How does a binder grip a surface crowded with negative charge? This site on the HTH-type transcriptional repressor YvoA, from Bacillota, is a loop and adjoining helix where carboxylates surround a methionine and an asparagine. The binder, a nanobody, must make up for the water it displaces from those polar groups.

Target: MILSIDGFEFNNKEPIYLQIIELIKKNIALGVLTPGMKLPSVRELSKELGVNPNTLQRAYGELERIGITYTKRGMGSFISEGDSEVMNLKEDMGRQLVKKFIEEMKAIGIDKDEAIEIIKMEE

Starting nanobody: EVQLVESGGGLVQPGGSLRLSCAASGGTSSSNNVGWFRQAPGKEREFVAAINVLVGTTAYADSVKGRFTISADNSKNTAYLQMNSLKPEDTAVYYCAKRRDNSYGDWGQGTLVTVSS

Backbone model:
Amino acid sequence: MILSIDGFEFNNKEPIYLQIIELIKKNIALGVLTPGMKLPSVRELSKELGVNPNTLQRAYGELERIGITYTKRGMGSFISEGDSEVMNLKEDMGRQLVKKFIEEMKAIGIDKDEAIEIIKMEE
Amino acid sequence: EVQLVESGGGLVQPGGSLRLSCAASGGTSSSNNVGWFRQAPGKEREFVAAINVLVGTTAYADSVKGRFTISADNSKNTAYLQMNSLKPEDTAVYYCAKRRDNSYGDWGQGTLVTVSS
Repeated sequence: MILSIDGFEFNNKEPIYLQIIELIKKNIALGVLTPGMKLPSVRELSKELGVNPNTLQRAYGELERIGITYTKRGMGSFISEGDSEVMNLKEDMGRQLVKKFIEEMKAIGIDKDEAIEIIKMEE
Repeated sequence: EVQLVESGGGLVQPGGSLRLSCAASGGTSSSNNVGWFRQAPGKEREFVAAINVLVGTTAYADSVKGRFTISADNSKNTAYLQMNSLKPEDTAVYYCAKRRDNSYGDWGQGTLVTVSS
């Protein structure tokens, strides 16, 4: 299986299909899945993850809807190529983490400039 | 407003190589996506390659995969398109562009690449 699941475990706080979407996005961001690569079949990946195939199919459907994947009829799902949303994926995921970090720091009284200094200290 | 200047075009024989440059100047770009497009006479502009210069993600049109390589030098605000194994079909005016939201909105003037025996 070309997808890395090292250290991955489902939590009980979010719907399973959303966790599958994030797992696939992470594999794309890490370069394990690259443009034009074929995703594992719903049958194969559902067995590997121990999830209902319908849940996985929902996850694959959402990835296609947002432009991260595309379907070749009779051949399966593939990572989108060319000038696609995949080009933005890693940056978007990083920006979301930074935004949450800044918001949580502000919630404890640390402003953005102070948070930047803390980041520099942690190197 | 960002200004983009392409360079490195010229006449080359089939099988040859060229390296195009796209230098950015005149301000801070809001987008990290730099793309190369090309337009042959009588045809629509088509996607060639793109790079997200912040995170290094690249993409290529099928017609150029394995022959063209896009890269960037952020210290020079410059993106490069290394074109190897050139074919007559690669003859076109090559444009670089920076993405603005969901479309490319900042374009260079273009550099002509001619591949001819």

Numbering is sequential along each chain, not by an antibody scheme. Every structure and binding verdict here is a computed prediction, not a measurement. Each step edits the incumbent, the best design so far.

Q: Is the N102→F variant predicted to bind worse than the incumbent?

A: No, they are comparable. In the binder's CDR3, N102 only grazes target E85. Phenylalanine rests against it more fully, to no evident benefit, so the starting design stays.

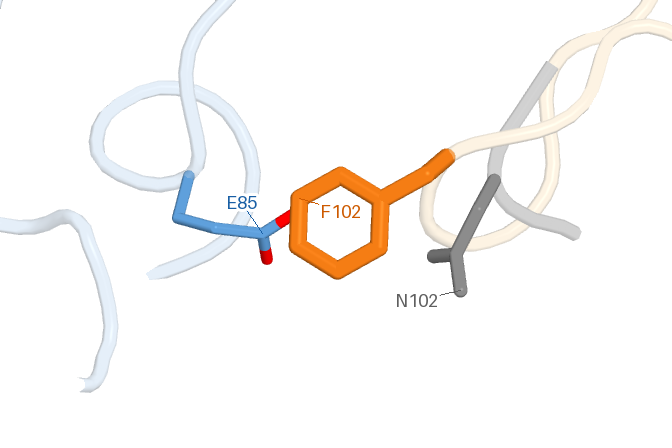
N102→F beside target E85, with the old side chain gray, the new one orange and target residues blue. These views use one predicted model apiece and draw its polar contacts as dashes; a bond that most other predictions lack is treated as absent in the text.

Q: Is the predicted effect of N52→Y enhancing, neutral or detrimental?

A: Strongly detrimental. N52, in CDR2, hydrogen-bonds to target E91 and the backbone of target M87. With tyrosine, no reliable pose emerges. A large ring probably cannot reproduce the compact amide's bonding geometry.

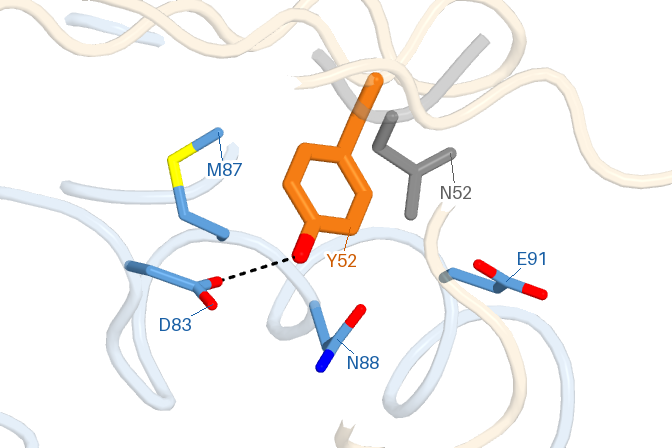
N52→Y with target D83, M87, N88 and E91.

Q: Consider N33→I, I51→N and L54→E together. Do they raise, lower or preserve predicted binding?

A: They lower it sharply, leaving the pose uncertain. Isoleucine cannot make the hydrogen bond from CDR1's N33 to target N88, and glutamate puts negative charge where CDR2's L54 lies against target E91. I51 only brushes target M87. No edit can be singled out.

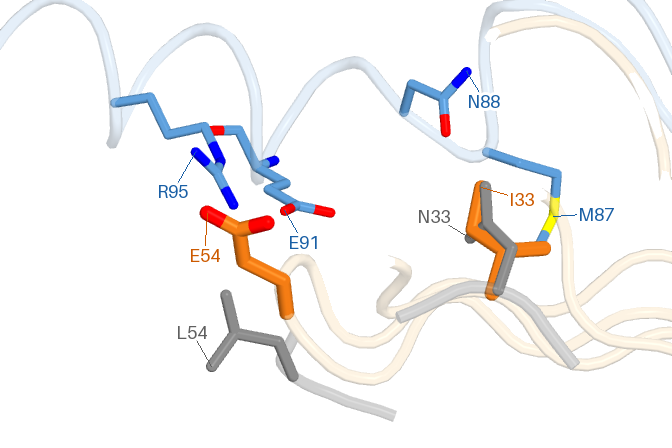
N33→I and L54→E, overlaid on the earlier pose, with target M87, N88, E91 and R95.

Q: In the model, is N33→T with A50→F and A59→P a gain, a loss or neutral?

A: A large loss, with no dependable pose. Threonine may be too short to reach target N88. The two CDR2 alanines sit by target M87, with A59 also touching G82, so a bulky ring or a rigid proline could disturb that fit.

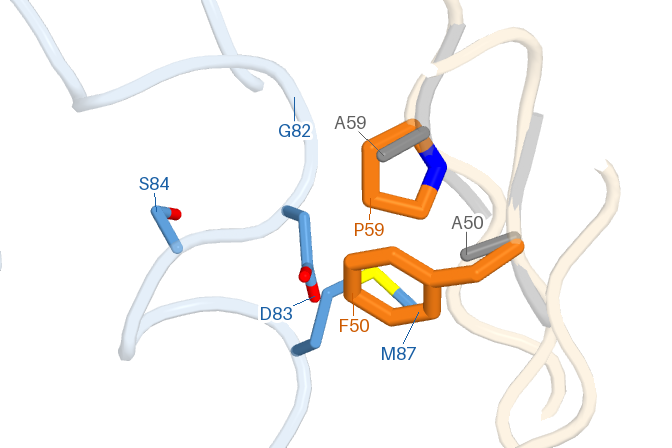
A59→P and A50→F, overlaid on the earlier pose, with target G82, D83, S84 and M87.

Q: My colleague expects N32→S with N52→Y and Y104→R to weaken binding. Does the prediction agree?

A: Yes, emphatically, and the pose is unresolved. The edits replace both asparagines bonded to target E91, along with the CDR3 tyrosine bonded to target D83. N52→Y was already damaging alone, so little can be learned about the other two.

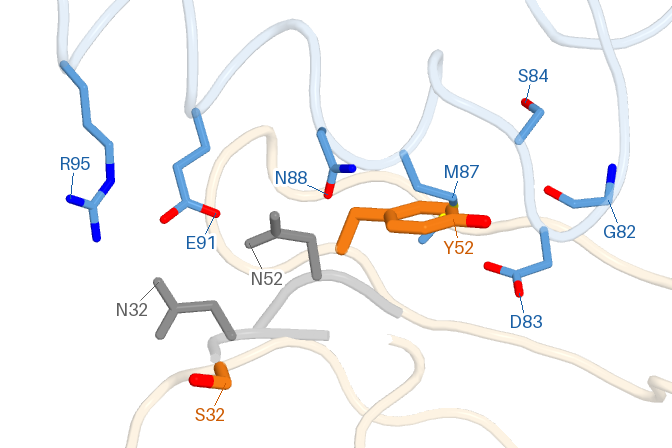
N52→Y and N32→S, overlaid on the earlier pose, with target residues including M87, N88 and E91.

Q: True or false: T57→A is predicted to favor binding.

A: False; binding is about unchanged. Alanine keeps this CDR2 position against target M87, suggesting that the hydroxyl is dispensable. Binder A50 moves closer to M87, while framework F47 loses touch with target G82. The incumbent stays.

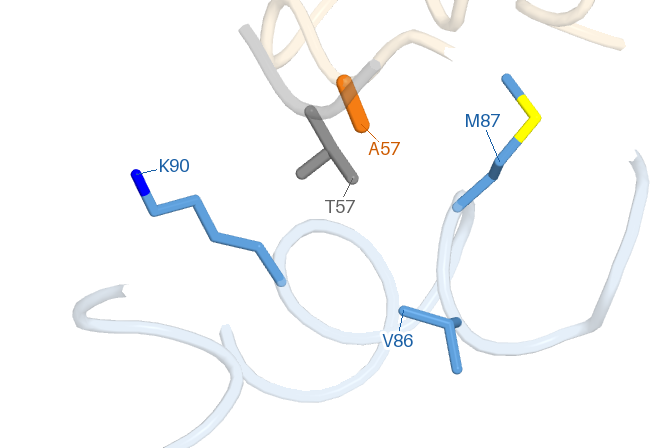
T57→A with target V86, M87 and K90.

Q: Is the variant with A50→P, T57→S and R99→Y expected to bind worse than the incumbent?

A: Yes, far worse, and it cannot be placed with confidence. Tyrosine gives up the salt bridge from CDR3's R99 to target D83, while the other edits alter residues beside target M87. Proline might distort the binder's strand, but the causes are entangled.

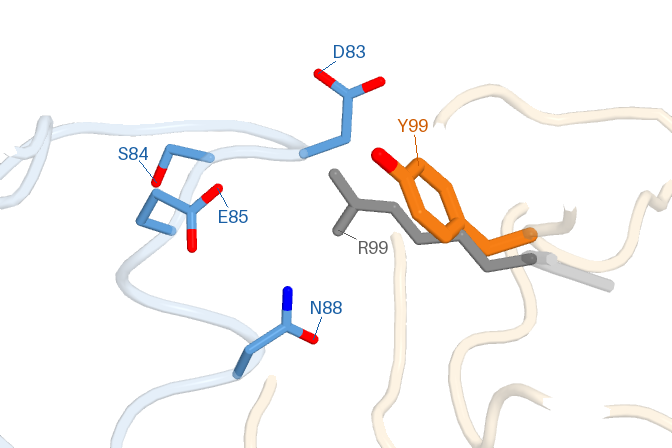
R99→Y with target D83, S84, E85 and N88.

Q: How does the model classify N32→K, T57→K and N102→K together: enhancing, neutral or detrimental?

A: Severely detrimental, with no trustworthy pose. Lysines might seem suited to an acidic site, but these replace an amide bonded to target E91, a small residue against M87 and a light contact with E85. Opposite charge apparently cannot substitute for fit.

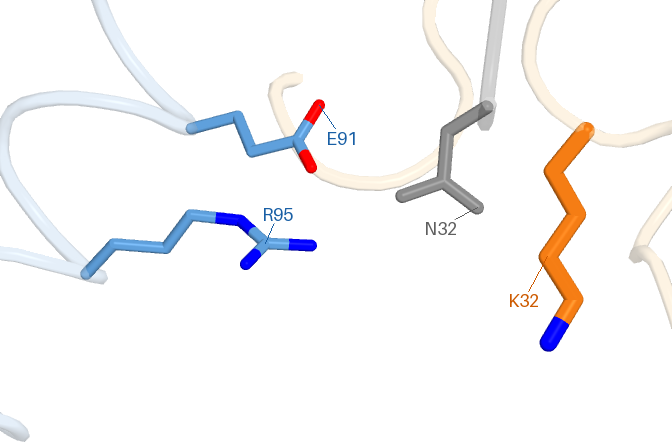
N32→K, overlaid on the earlier pose, with target E91 and R95.

Q: Consider N52→D. Does it raise, lower or preserve computed affinity?

A: It lowers it greatly, and the pose becomes doubtful. Aspartate keeps asparagine's size but cannot donate its side-chain hydrogen bonds, and it brings negative charge toward target E91. Together with the tyrosine result, this suggests that the position needs a compact donor.

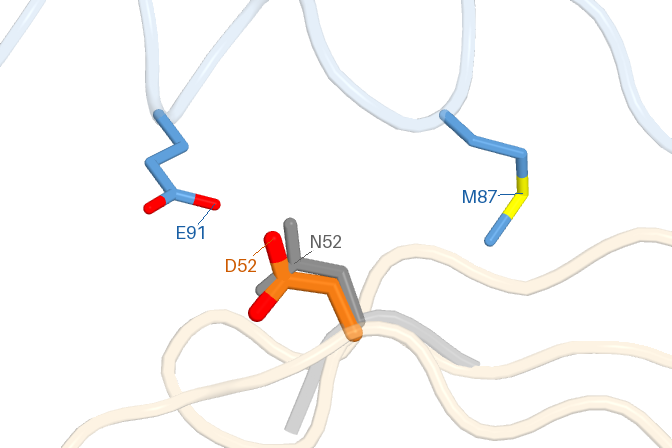
N52→D, overlaid on the earlier pose, with target M87 and E91.

Q: Would you label L54→Y a predicted gain, loss or neutral edit?

A: A loss. Leucine sits against target E91, whereas tyrosine only skims E91 and R95. The flat ring seems to fit here less snugly than the branched aliphatic chain.

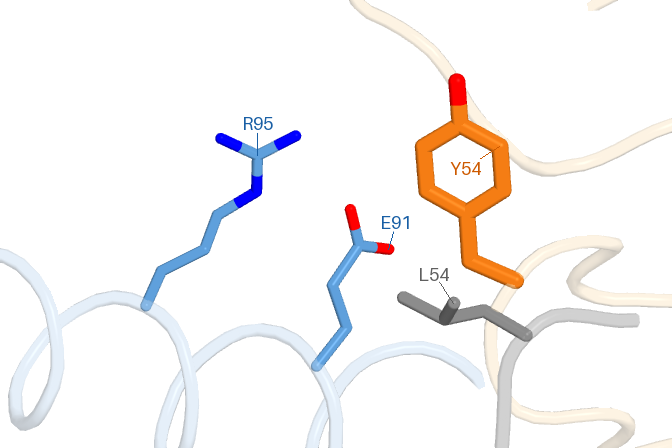
L54→Y with target E91 and R95.

Q: Is my colleague right that N32→G with N33→H and A50→V should bind more poorly?

A: Yes, much more poorly in the model, which finds no convincing pose. Glycine removes the amide bonded to target E91, histidine reshapes the partner of N88, and valine adds bulk near M87. Any of these could contribute.

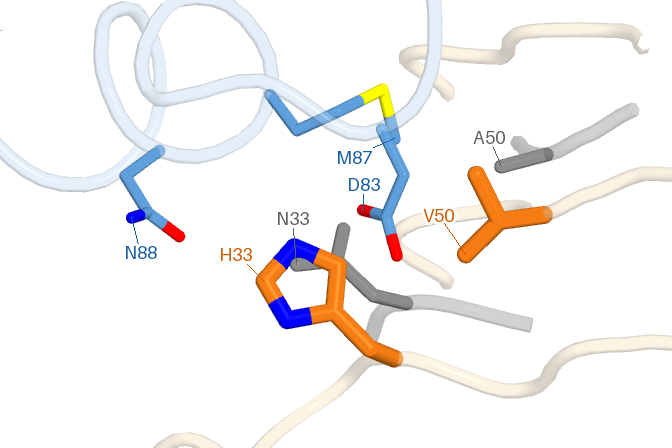
N33→H and A50→V with target D83, M87 and N88.

Q: True or false: N52→R with R99→N and Y104→R would favor modelled binding.

A: False; they strongly disfavor it, and the pose is unreliable. Both binder side chains bonded to target D83 change, and a long arginine replaces the amide linking M87 and E91. That fits a need for compactness at 52, without isolating it.

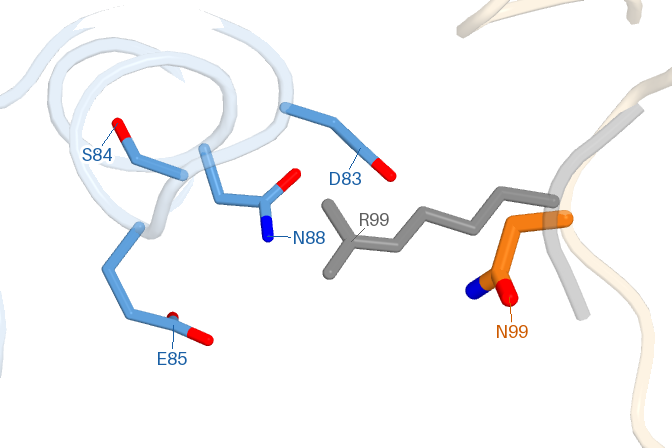
R99→N, overlaid on the earlier pose, with target D83, S84, E85 and N88.

Q: Does S31→A with R99→G and N102→F give worse predicted binding than the incumbent?

A: No, it is comparable, so the incumbent stays. Position 31, in CDR1, makes no lasting contact either way. The salt bridge to target D83 disappears, but F102 settles against D83 and S84, and binder R100 against target N88. Binder D101 nears the like-charged target E85. These shifts may cancel out.

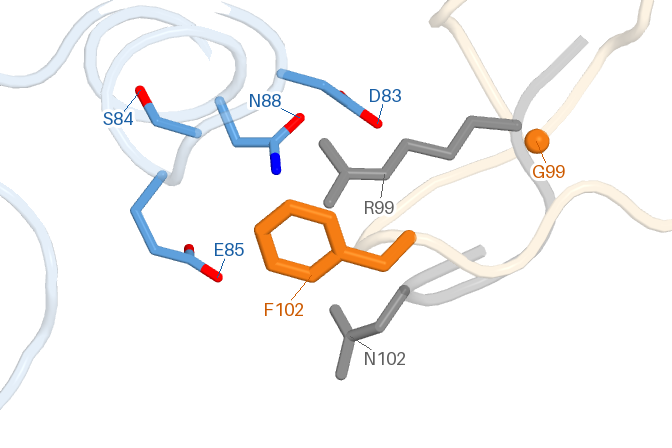
R99→G and N102→F with target D83, S84, E85 and N88.

Q: Is V55→G computed to be enhancing, neutral or detrimental?

A: Neutral, and it is not kept. This CDR2 valine leans on target K90 and E91, while glycine only grazes K90. The lost contact apparently contributes little.

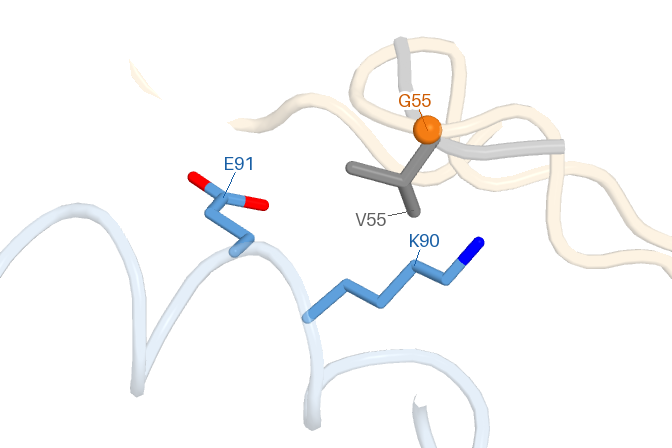
V55→G with target K90 and E91.

Q: Consider N33→E, I51→L and Y104→F. Is predicted binding raised, lowered or preserved?

A: Lowered, with the pose in doubt. Glutamate replaces the amide bonded to target N88 and adds charge to an already acidic interface. Phenylalanine lacks the hydroxyl available for bonding to target D83, and the edit near M87 is conservative. Their shares are unknown.

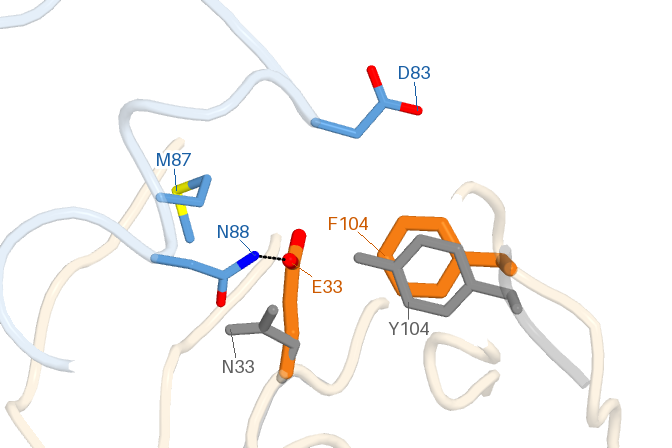
N33→E and Y104→F with target D83, M87 and N88.

Q: Is R99→G on its own a predicted gain, loss or neutral edit?

A: A gain, and it becomes the incumbent. Glycine forfeits the salt bridge to target D83, but binder R100 forms one with target E85, and binder N33 and A50 close against target M87. Removing a long side chain may let CDR3 and its neighbors settle better.

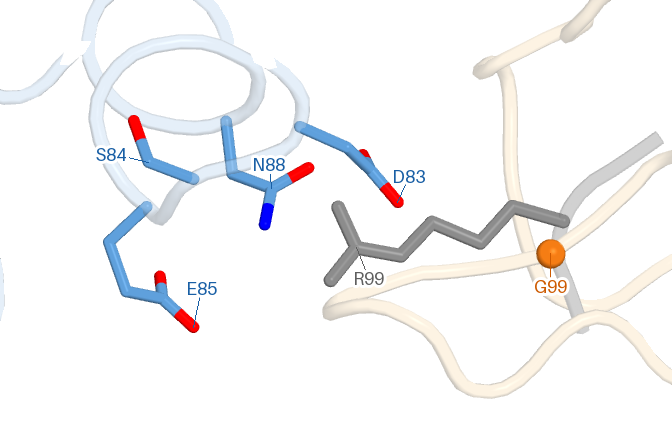
R99→G with target D83, S84, E85 and N88.

Q: My colleague suspects that adding V53→T, N102→F and Y104→K weakens binding. Is that the prediction?

A: No, it strengthens it, and all three join R99→G in the incumbent. Position 102 trades a backbone hydrogen bond to target D83 for ring contact with it. K104 gives up tyrosine's contacts with D83, and CDR2's position 53 stays off the target. The R100 bridge to target E85 goes, but so does the unfavorable approach of binder D101 to E85. No single edit can take the credit.

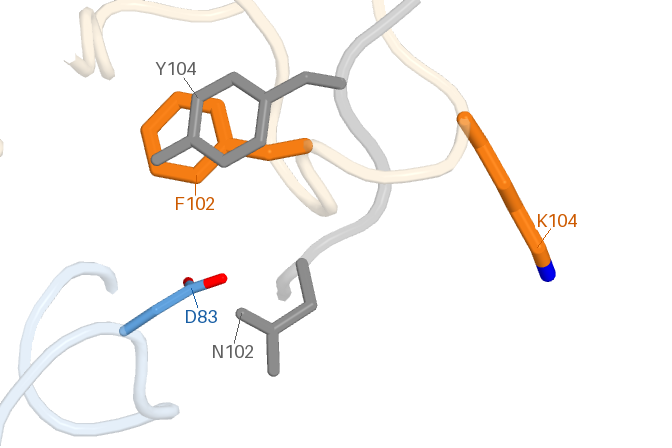
N102→F and Y104→K with target D83.

Q: True or false: F102→Y is expected to favor binding.

A: False; it disfavors it. Either ring lies against target D83, and R100 regains its bridge to target E85, but binder N33 loses contact with target M87. The hydroxyl may shift the fit, though the contacts do not clearly explain the loss.

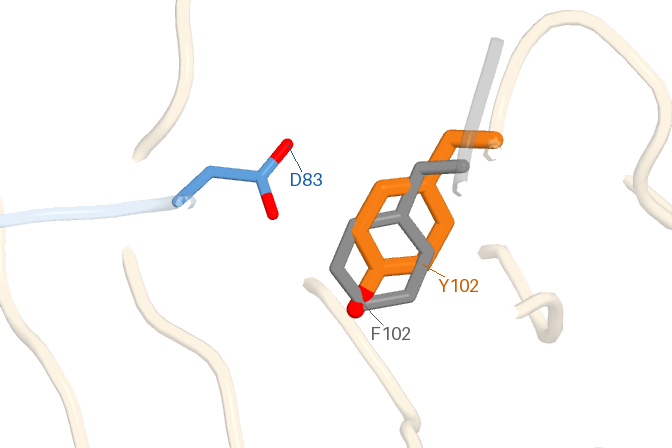
F102→Y with target D83.

Q: Is the F102→G variant modelled as a worse binder than the incumbent?

A: Yes, far worse. Glycine loses the contact with target D83. Binder R100 moves to D83 and S84, abandoning target N88 and a salt bridge with D92, and a regained bond from N52 to the M87 backbone does not compensate. The ring probably both covers D83 and holds CDR3 in place.

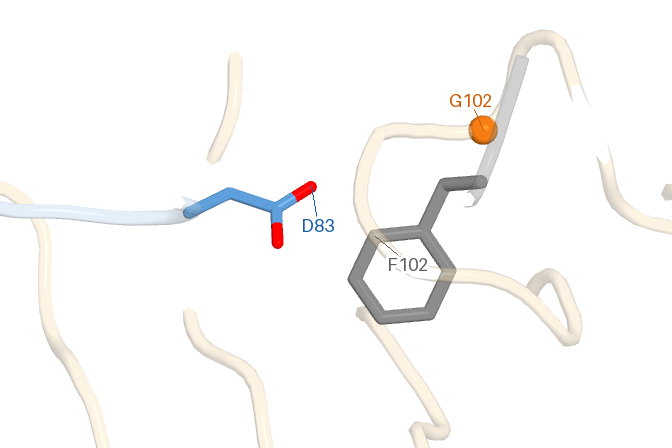
F102→G with target D83.

The best design overall carries V53→T, R99→G, N102→F and Y104→K. It is predicted to bind far better than the start, with moderate confidence in its interface.

Final nanobody: EVQLVESGGGLVQPGGSLRLSCAASGGTSSSNNVGWFRQAPGKEREFVAAINTLVGTTAYADSVKGRFTISADNSKNTAYLQMNSLKPEDTAVYYCAKGRDFSKGDWGQGTLVTVSS

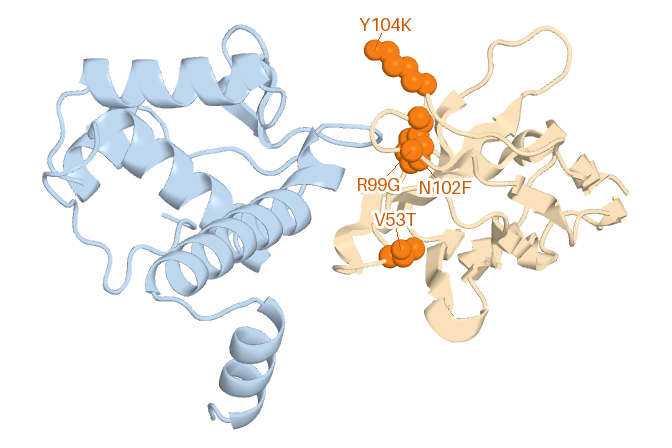
The final complex, with the target pale blue, the binder pale orange and the changed side chains as orange spheres.

Q: What does this target want from a binder?

A: The predictions favor compact hydrogen-bond donors along the helix: binder N32 and N52 for target E91, and N33 for N88, though only N52 was tested alone. They keep small residues at binder 50 and 57 beside target M87 and prefer leucine to tyrosine at 54, with F47 and A59 against the target's loop. In CDR3, they favor glycine at 99 and, in the final setting, phenylalanine at 102 against target D83, with R100 reaching D92. Positions 55 and 57 tolerate trimming.

The predictions argue against an acid or a large ring at 52, tyrosine or glycine in place of F102, and scattering lysines merely to match the site's charge. Overall fit appears to matter more than any one salt bridge.